# Reviewing a minibinder against an actinomycete ester cyclase

A phenylalanine on a strand of the target, an ester cyclase from Actinomycetes, lies at the heart of this binding site. Aromatic and aliphatic side chains surround it, and a nearby helix adds an acidic edge.

Target sequence: MTKEDDLKTTYLSYIEAINLRQFDRMSEFAHDRLTFNGESVTREDYVATMRGHMDAVKDFVWKLEDLVIQGDHVAARLTDTGTPVKTWLGIEPTGAEVEFTEYAFYHFRDGRFEHMWYLLDALTIEDQLKTHV

Starting binder, 93 residues: SEEKKEVKKLLLKRGRQAPKRMKRLLKKFEDKFEKKEEFSYDDALKNLQKAYEVQDAYLKLFSFYLNVKNIKAIRDFIAEIDKKGVLDEKNDQ

Here is the predicted structure of the unmutated complex.
Amino acid sequence: MTKEDDLKTTYLSYIEAINLRQFDRMSEFAHDRLTFNGESVTREDYVATMRGHMDAVKDFVWKLEDLVIQGDHVAARLTDTGTPVKTWLGIEPTGAEVEFTEYAFYHFRDGRFEHMWYLLDALTIEDQLKTHV
Amino acid sequence: SEEKKEVKKLLLKRGRQAPKRMKRLLKKFEDKFEKKEEFSYDDALKNLQKAYEVQDAYLKLFSFYLNVKNIKAIRDFIAEIDKKGVLDEKNDQ
């Protein structure tokens, strides 16, 4: 197995763990200190953010659609689905379900990521929440 | 108030500018993932960082428009994104 094959297996396990709310496993995937969208944070801070998203959006699921691995770098395209039930991204819930694209980029070191960036399709989210009655 | 109406106009102007730039930047990611053999992580990450800045600005513009409370904060935010050229099409490389 190549290093990239190992990294793919790790990343798939990470996505599964998130979808199963196995936040106690995040030390398997992330370093104790990492950058998250350019900000230096602890793994505990990162986990708290993830818990917050999963709490604010009912039945939140990350579906991996595309994966590119180049050396120690992982770039992923996901389709995220759920129903916001609390203020989320500064937007009040409307009862609407959301389904949107996310891009997530990671730099791994020694099998765990230490730099992570993500981007949401904000236009789709806003449109879905704005148009629901 | 007259000041509140003025700020809403400024927010709407930027709110109309942001969607076109967002769509263009997101299209770049769709294209990159469709042709993986041409994928450059470093180039894609630079585009992601730029798109993140536009996304952040758009979400804040939307939030401010829905509930205008702190007019000074809104004006300061608009001035900052204008200064940085966040919504300026010529910053797309």
């Amino acid at each position: 197995m190549t290093k990239e094959d190992d990294l793919k297996t790790t990343y798939l396990s990470y996505i599964e763990a998130i979808n199963l709310r196995q936040f106690d496993r995040m030390s398997e995937f992330a370093h104790d200190r990492l950058t998250f969208n350019g900000e230096s944070v602890t793994r505990e801070d990162y986990v708290a953010t993830m818990r917050g998203h999963m709490d604010a959006v009912k039945d939140f699921v990350w579906k991996l659609e595309d994966l590119v691995i180049q050396g120690d770098h992982v770039a992923a395209r996901l389709t995220d689905t759920g129903t916001p039930v609390k203020t989320w991204l500064g937007i009040e819930p409307t009862g609407a379900e959301v389904e949107f694209t996310e891009y997530a980029f990671y730099h791994f070191r020694d099998g765990r990521f230490e730099h992570m960036w993500y981007l949401l399709d904000a236009l789709t989210i806003e449109d879905q929440l704005k148009t629901h009655v | 108030s007259e000041e509140k109406k003025e700020v809403k106009k400024l927010l709407l102007k930027r709110g109309r500018q942001a969607p076109k730039r967002m769509k263009r930047l997101l299209k770049k990611f769709e294209d990159k993932f469709e042709k993986k053999e041409e994928f450059s992580y470093d180039d894609a990450l630079k585009n992601l960082q730029k798109a993140y800045e536009v996304q952040d600005a758009y979400l804040k513009l939307f939030s401010f428009y829905l509930n205008v409370k702190n007019i000074k904060a809104i004006r300061d935010f608009i001035a900052e994104i204008d200064k940085k050229g966040v919504l300026d099409e010529k910053n797309d490389q």

Structures and outcomes alike come from computer prediction, not from an assay.

That phenylalanine is target F105, and the binder covers it with F29 from helix 1, F39 from the connecting loop, and Y41, A44, L45 and L48 from helix 2. Each mutant of the binder is compared with the reference, meaning the best design so far, which is initially the starting sequence.

## P19R

P19, in helix 1, rests against target L123. With arginine here, the binder is predicted to bind far more tightly. R19 keeps that contact and forms salt bridges with target E126 and D127. Charge pairing probably explains the gain, and removing a proline may also steady the helix. This mutant becomes the reference.

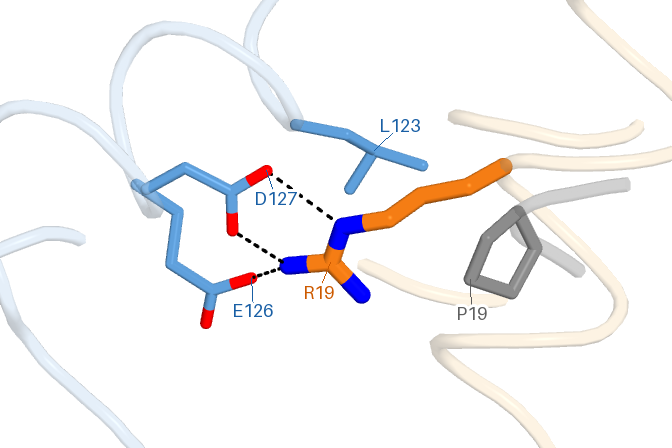
P19R is shown with the old side chain in gray, the new one in orange, and target L123, E126 and D127 in blue. Here and below, any dashes link polar atoms that lie close in one sampled model; some don't hold up in repeat predictions, and the text doesn't count them.

## Y52I

Y52, in helix 2, touches target N37 and L119. Isoleucine is predicted to be neutral. It retains both partners and adds target W117 and Y118, so a branched aliphatic group appears to serve as well as the ring. The reference keeps tyrosine.

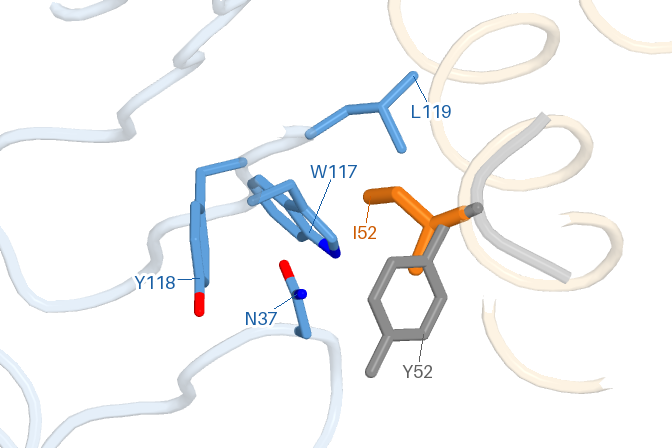
Y52I is shown with target N37, W117, Y118 and L119.

## K8S

K8, in helix 1, lies against the target's last residue, V133. The serine mutant ranks about the same and is not kept. Both this position and binder Y65 lose touch with V133, suggesting that those contacts contribute little.

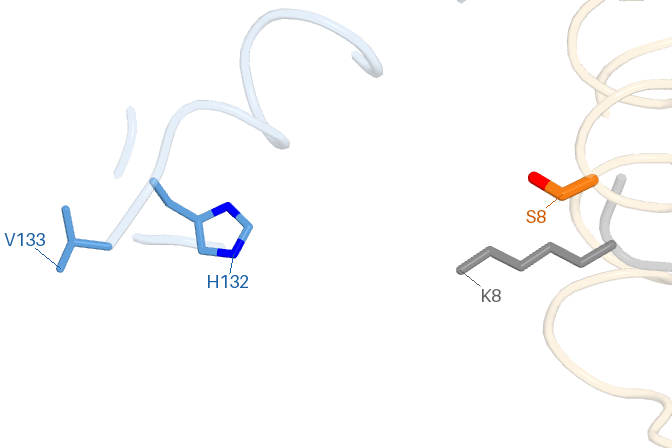
K8S appears beside target H132 and V133.

## L11V and K36M

L11, in helix 1, touches target V133, while loop residue K36 meets target V68 and hydrogen-bonds to the backbone of L67. The pair is computed to be unfavorable. V11 has no lasting contact, and M36 keeps V68 but lacks the amine that made the hydrogen bond. Either loss could be responsible.

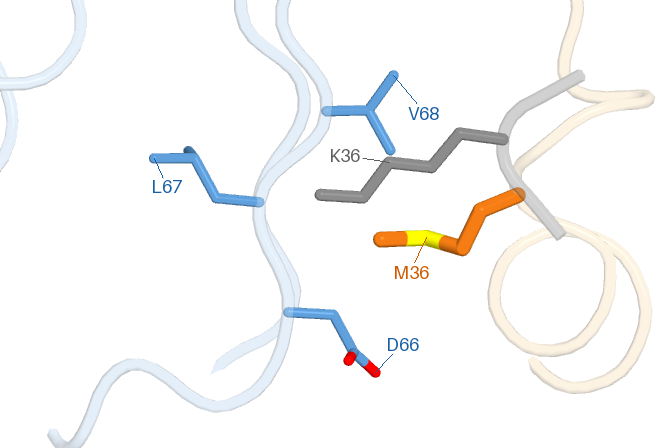
K36M is shown with target D66, L67 and V68.

## L11F and A18V

In helix 1, L11 contacts target V133 and A18 grazes target L123. This mutant ranks worse. F11 loses V133, while V18 still only brushes L123. The bulkier side chains may shift the helix, but their effects cannot be separated.

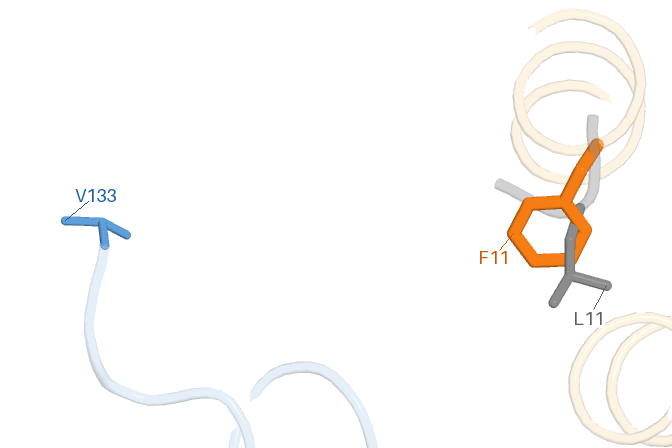
L11F appears with target V133.

## L45V

L45, in helix 2, sits against target F105 and W117. Valine is predicted to be strongly deleterious. It touches the same rings, so the contacts alone do not explain the drop. A shorter, beta-branched side chain may fill the space less well and favor the helix less.

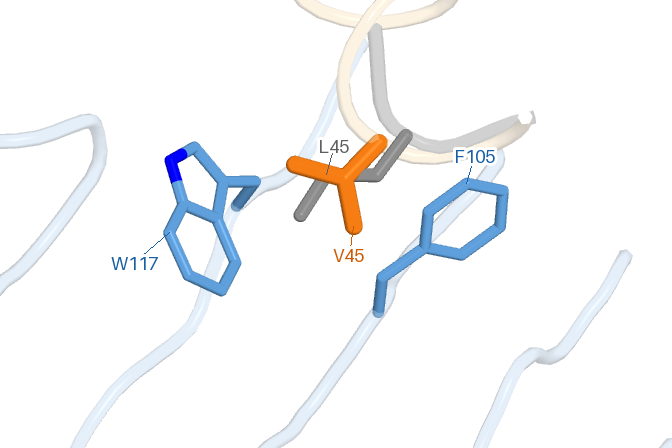
L45V is shown with target F105 and W117.

## L11G

This mutation removes the helix 1 side chain through which L11 touches target V133. The mutant ranks far worse, and no reliable bound arrangement emerges. Since other V133 contacts seem dispensable, leucine may mainly support the binder's fold, which flexible glycine could weaken.

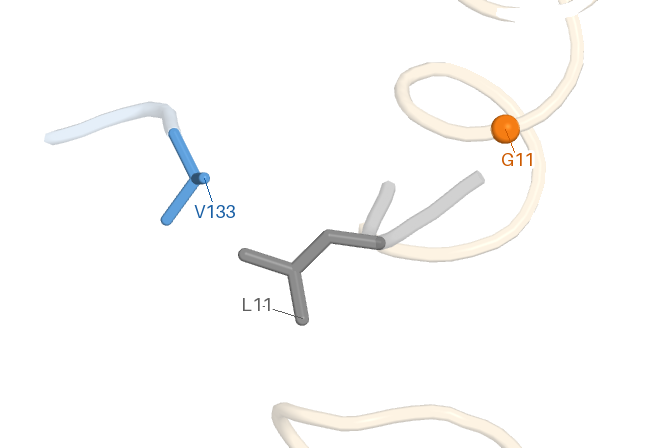
L11G is overlaid on the reference's pose, near target V133.

## Q55Y and Y65F

In helix 2, Q55 contacts target L119 and A122 and hydrogen-bonds to the backbone of L120 and A122, while Y65 touches target V133. Together the mutations are predicted to weaken binding. Y55 retains the packing without the hydrogen bonds, and F65 leaves V133. Losing the glutamine amide is a plausible cause, though neither mutation is tested alone.

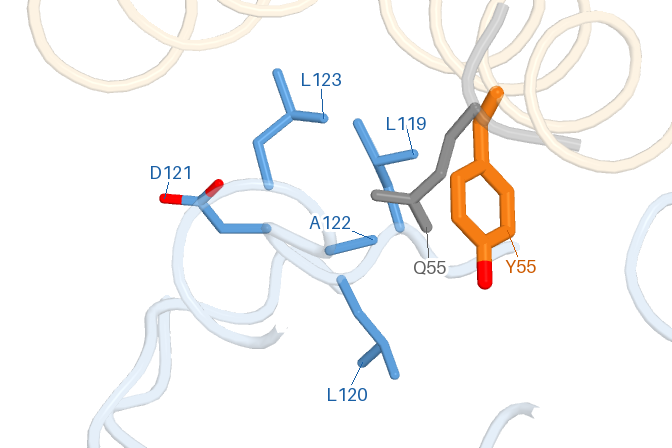
Q55Y is shown along target residues L119 to L123.

## F39S

From the loop, F39 covers target V68, A75 and F105, and its backbone hydrogen-bonds to target Q70. Serine is computed to be highly unfavorable. It holds no steady contact, probably because a small polar group cannot fill this hydrophobic patch.

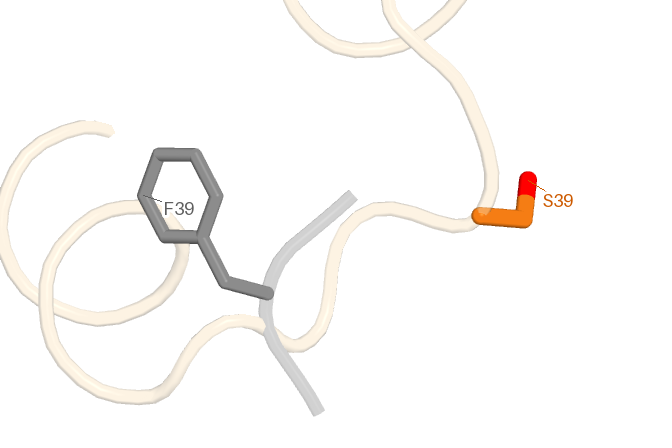
F39S is shown with the old binder overlaid on the new pose and no target residue close enough to draw.

## Q49L

Q49, in helix 2, leans on target W117. Leucine ranks worse. It still meets W117, while binder L26 loses target L119 and hydrogen bonding changes at binder E30 and K36. The local contacts offer no clear reason.

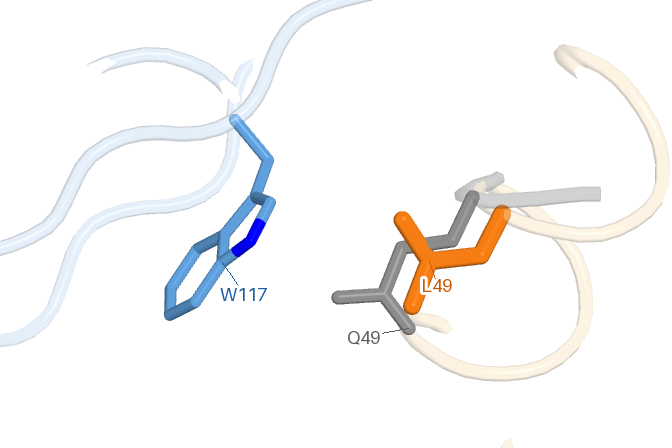
Q49L appears next to target W117.

## Y41I and L66I

Y41, in helix 2, touches target H73, A75 and F105 and hydrogen-bonds to Q70 and the backbone of Y106. L66, farther along that helix, has no regular partner. The double mutant is predicted to bind more weakly. I41 keeps its backbone bond to Q70 and gains target V68 and V74 but loses F105 and Y106, while I66 reaches target I91. The missing ring and hydroxyl may be the cost, although L66I could contribute.

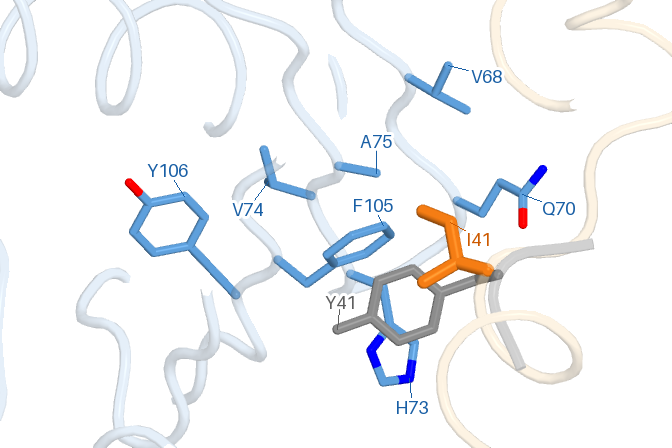
Y41I is shown among target V68, Q70, H73, V74, A75, F105 and Y106.

## F39D

Aspartate replaces the loop phenylalanine that lies over target V68, A75 and F105. The predicted effect is severely deleterious, and the complex has no dependable pose. As with serine, the hydrophobic cover is gone, and burying a charge would likely add a penalty.

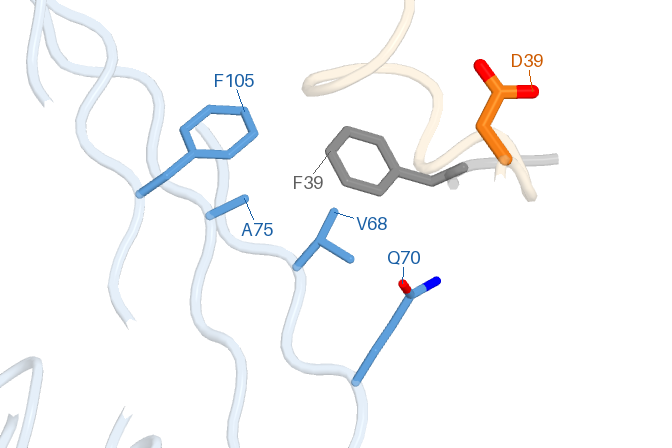
F39D is overlaid on the reference's pose, with target V68, Q70, A75 and F105.

## F62V

In the reference, F62 of helix 2 touches target V133. Valine leaves the ranking essentially unchanged and is not adopted. It only skims target E126, which suggests that the ring adds little here.

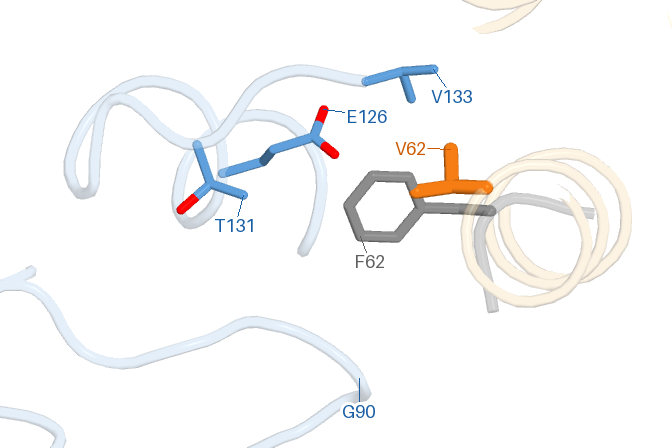
F62V is shown with target G90, E126, T131 and V133.

## F62R

The same phenylalanine, resting on target V133, now becomes arginine. This mutation is computed to be favorable. R62 forms salt bridges with target E92 and E126, hydrogen-bonds to T131 and the backbones of G90 and T131, and lies against I91 and V133. Its long, charged side chain seems to satisfy polar groups that phenylalanine and valine cannot. The reference now carries P19R and F62R.

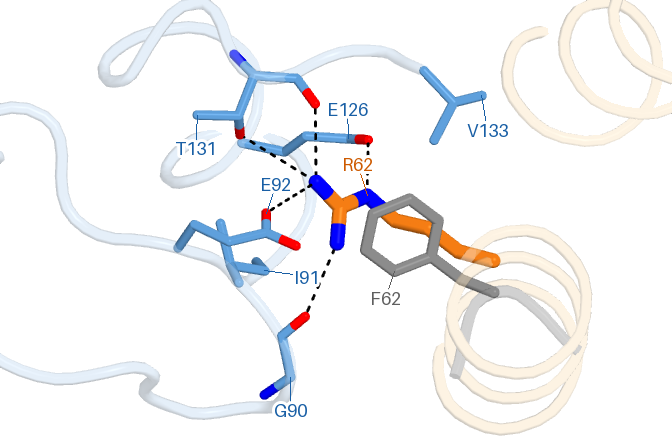
F62R is shown amid target G90, I91, E92, E126, T131 and V133.

## Y52I with R62 present

Y52 still contacts target N37 and L119 in the updated reference. Isoleucine again ranks about level, so the reference stands. I52 touches target Y118 and L119, apparently an even exchange of packing.

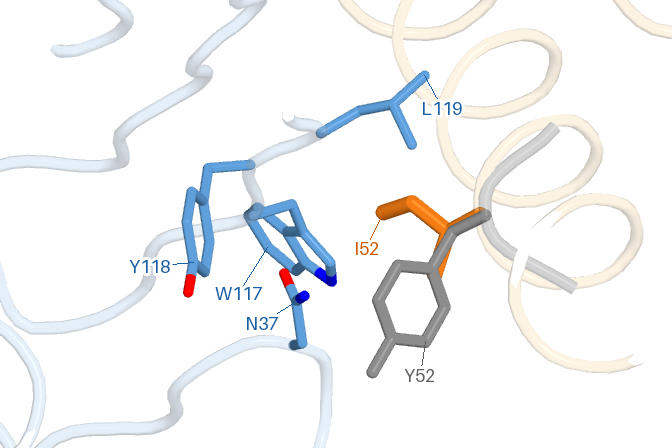
Y52I appears with target N37, W117, Y118 and L119.

## E30D and L66I

E30, in helix 1, touches and hydrogen-bonds to target Y103, and L66 in helix 2 now meets target V133. The combination is predicted to be neutral and is not carried forward. D30 keeps the hydrogen bond and adds a salt bridge to target R77, while binder I66, K8 and L11 are all out of contact with V133. Gains and losses may cancel, or each may be small.

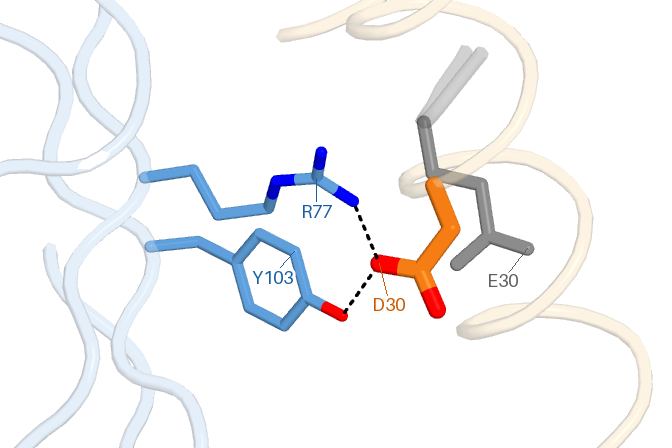
E30D is shown with target R77 and Y103.

## E30L

Leucine replaces the helix 1 glutamate that hydrogen-bonds to target Y103. Weaker binding is predicted. L30 rests against target R77 but can neither pair with its charge nor bond to Y103. Together with the tolerated aspartate, this suggests a preference for a carboxylate.

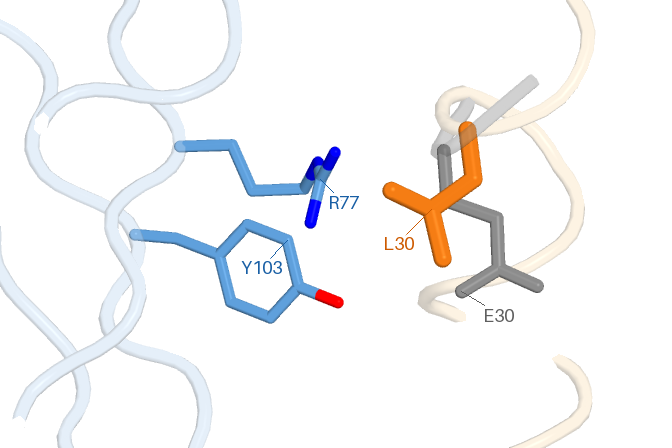
E30L appears beside target R77 and Y103.

## F29Q and Y52I

F29, in helix 1, contacts target Y103 and F105, and Y52 in helix 2 contacts target N37 and L119. This mutant ranks better and becomes the reference. Q29 keeps only Y103, I52 adds target Y118, and binder K36 forms a salt bridge with target D66. Because Y52I alone is neutral, the gain probably depends on F29Q, either by itself or in combination. The contacts do not make clear why glutamine would help.

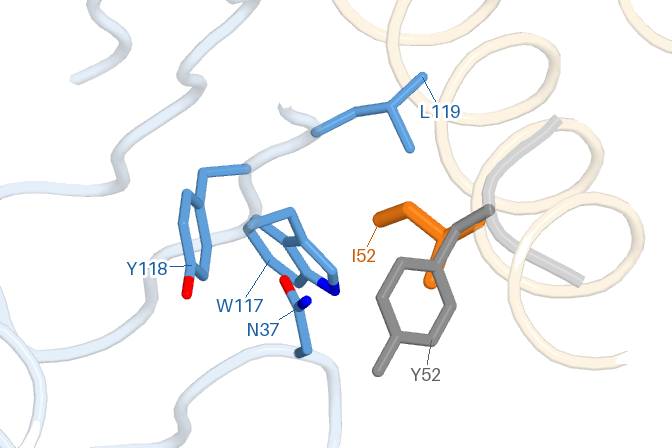
Y52I of the double mutant is shown with target N37, W117, Y118 and L119.

## P19R, F29Q, Y52I and F62R together

The best design overall carries these four mutations. It ranks far better than the start, and its interface is predicted with confidence.

Final sequence: SEEKKEVKKLLLKRGRQARKRMKRLLKKQEDKFEKKEEFSYDDALKNLQKAIEVQDAYLKLRSFYLNVKNIKAIRDFIAEIDKKGVLDEKNDQ

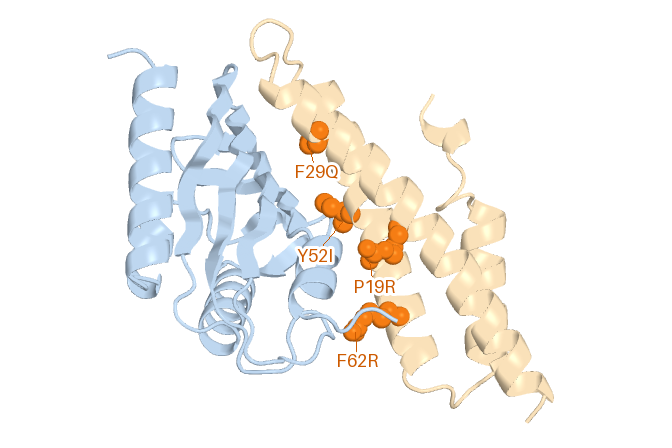
The whole final complex shows the target in pale blue, the binder in pale orange, and the side chains that differ from the start as orange spheres.

## What this target wants from a binder

The predictions favor a hydrophobic center over target F105 and its neighbors, with phenylalanine at binder position 39 and leucine at 45. At the acidic edge they favor arginines at 19 and 62, both pairing with target E126. A carboxylate at binder position 30 suits target Y103. Binder Y41 and Q55, which hydrogen-bond to the target backbone, also look worth keeping, although that evidence comes from double mutants.

Binder position 52 accepts tyrosine or isoleucine, and glutamine at 29 is favored alongside the latter. Contacts with target V133 appear to be a low priority, yet binder L11 is best retained. The predictions argue most strongly against a small polar or acidic residue at 39, valine at 45, glycine at 11 and proline at 19, and they also disfavor leucine in place of the polar residues at 30 and 49.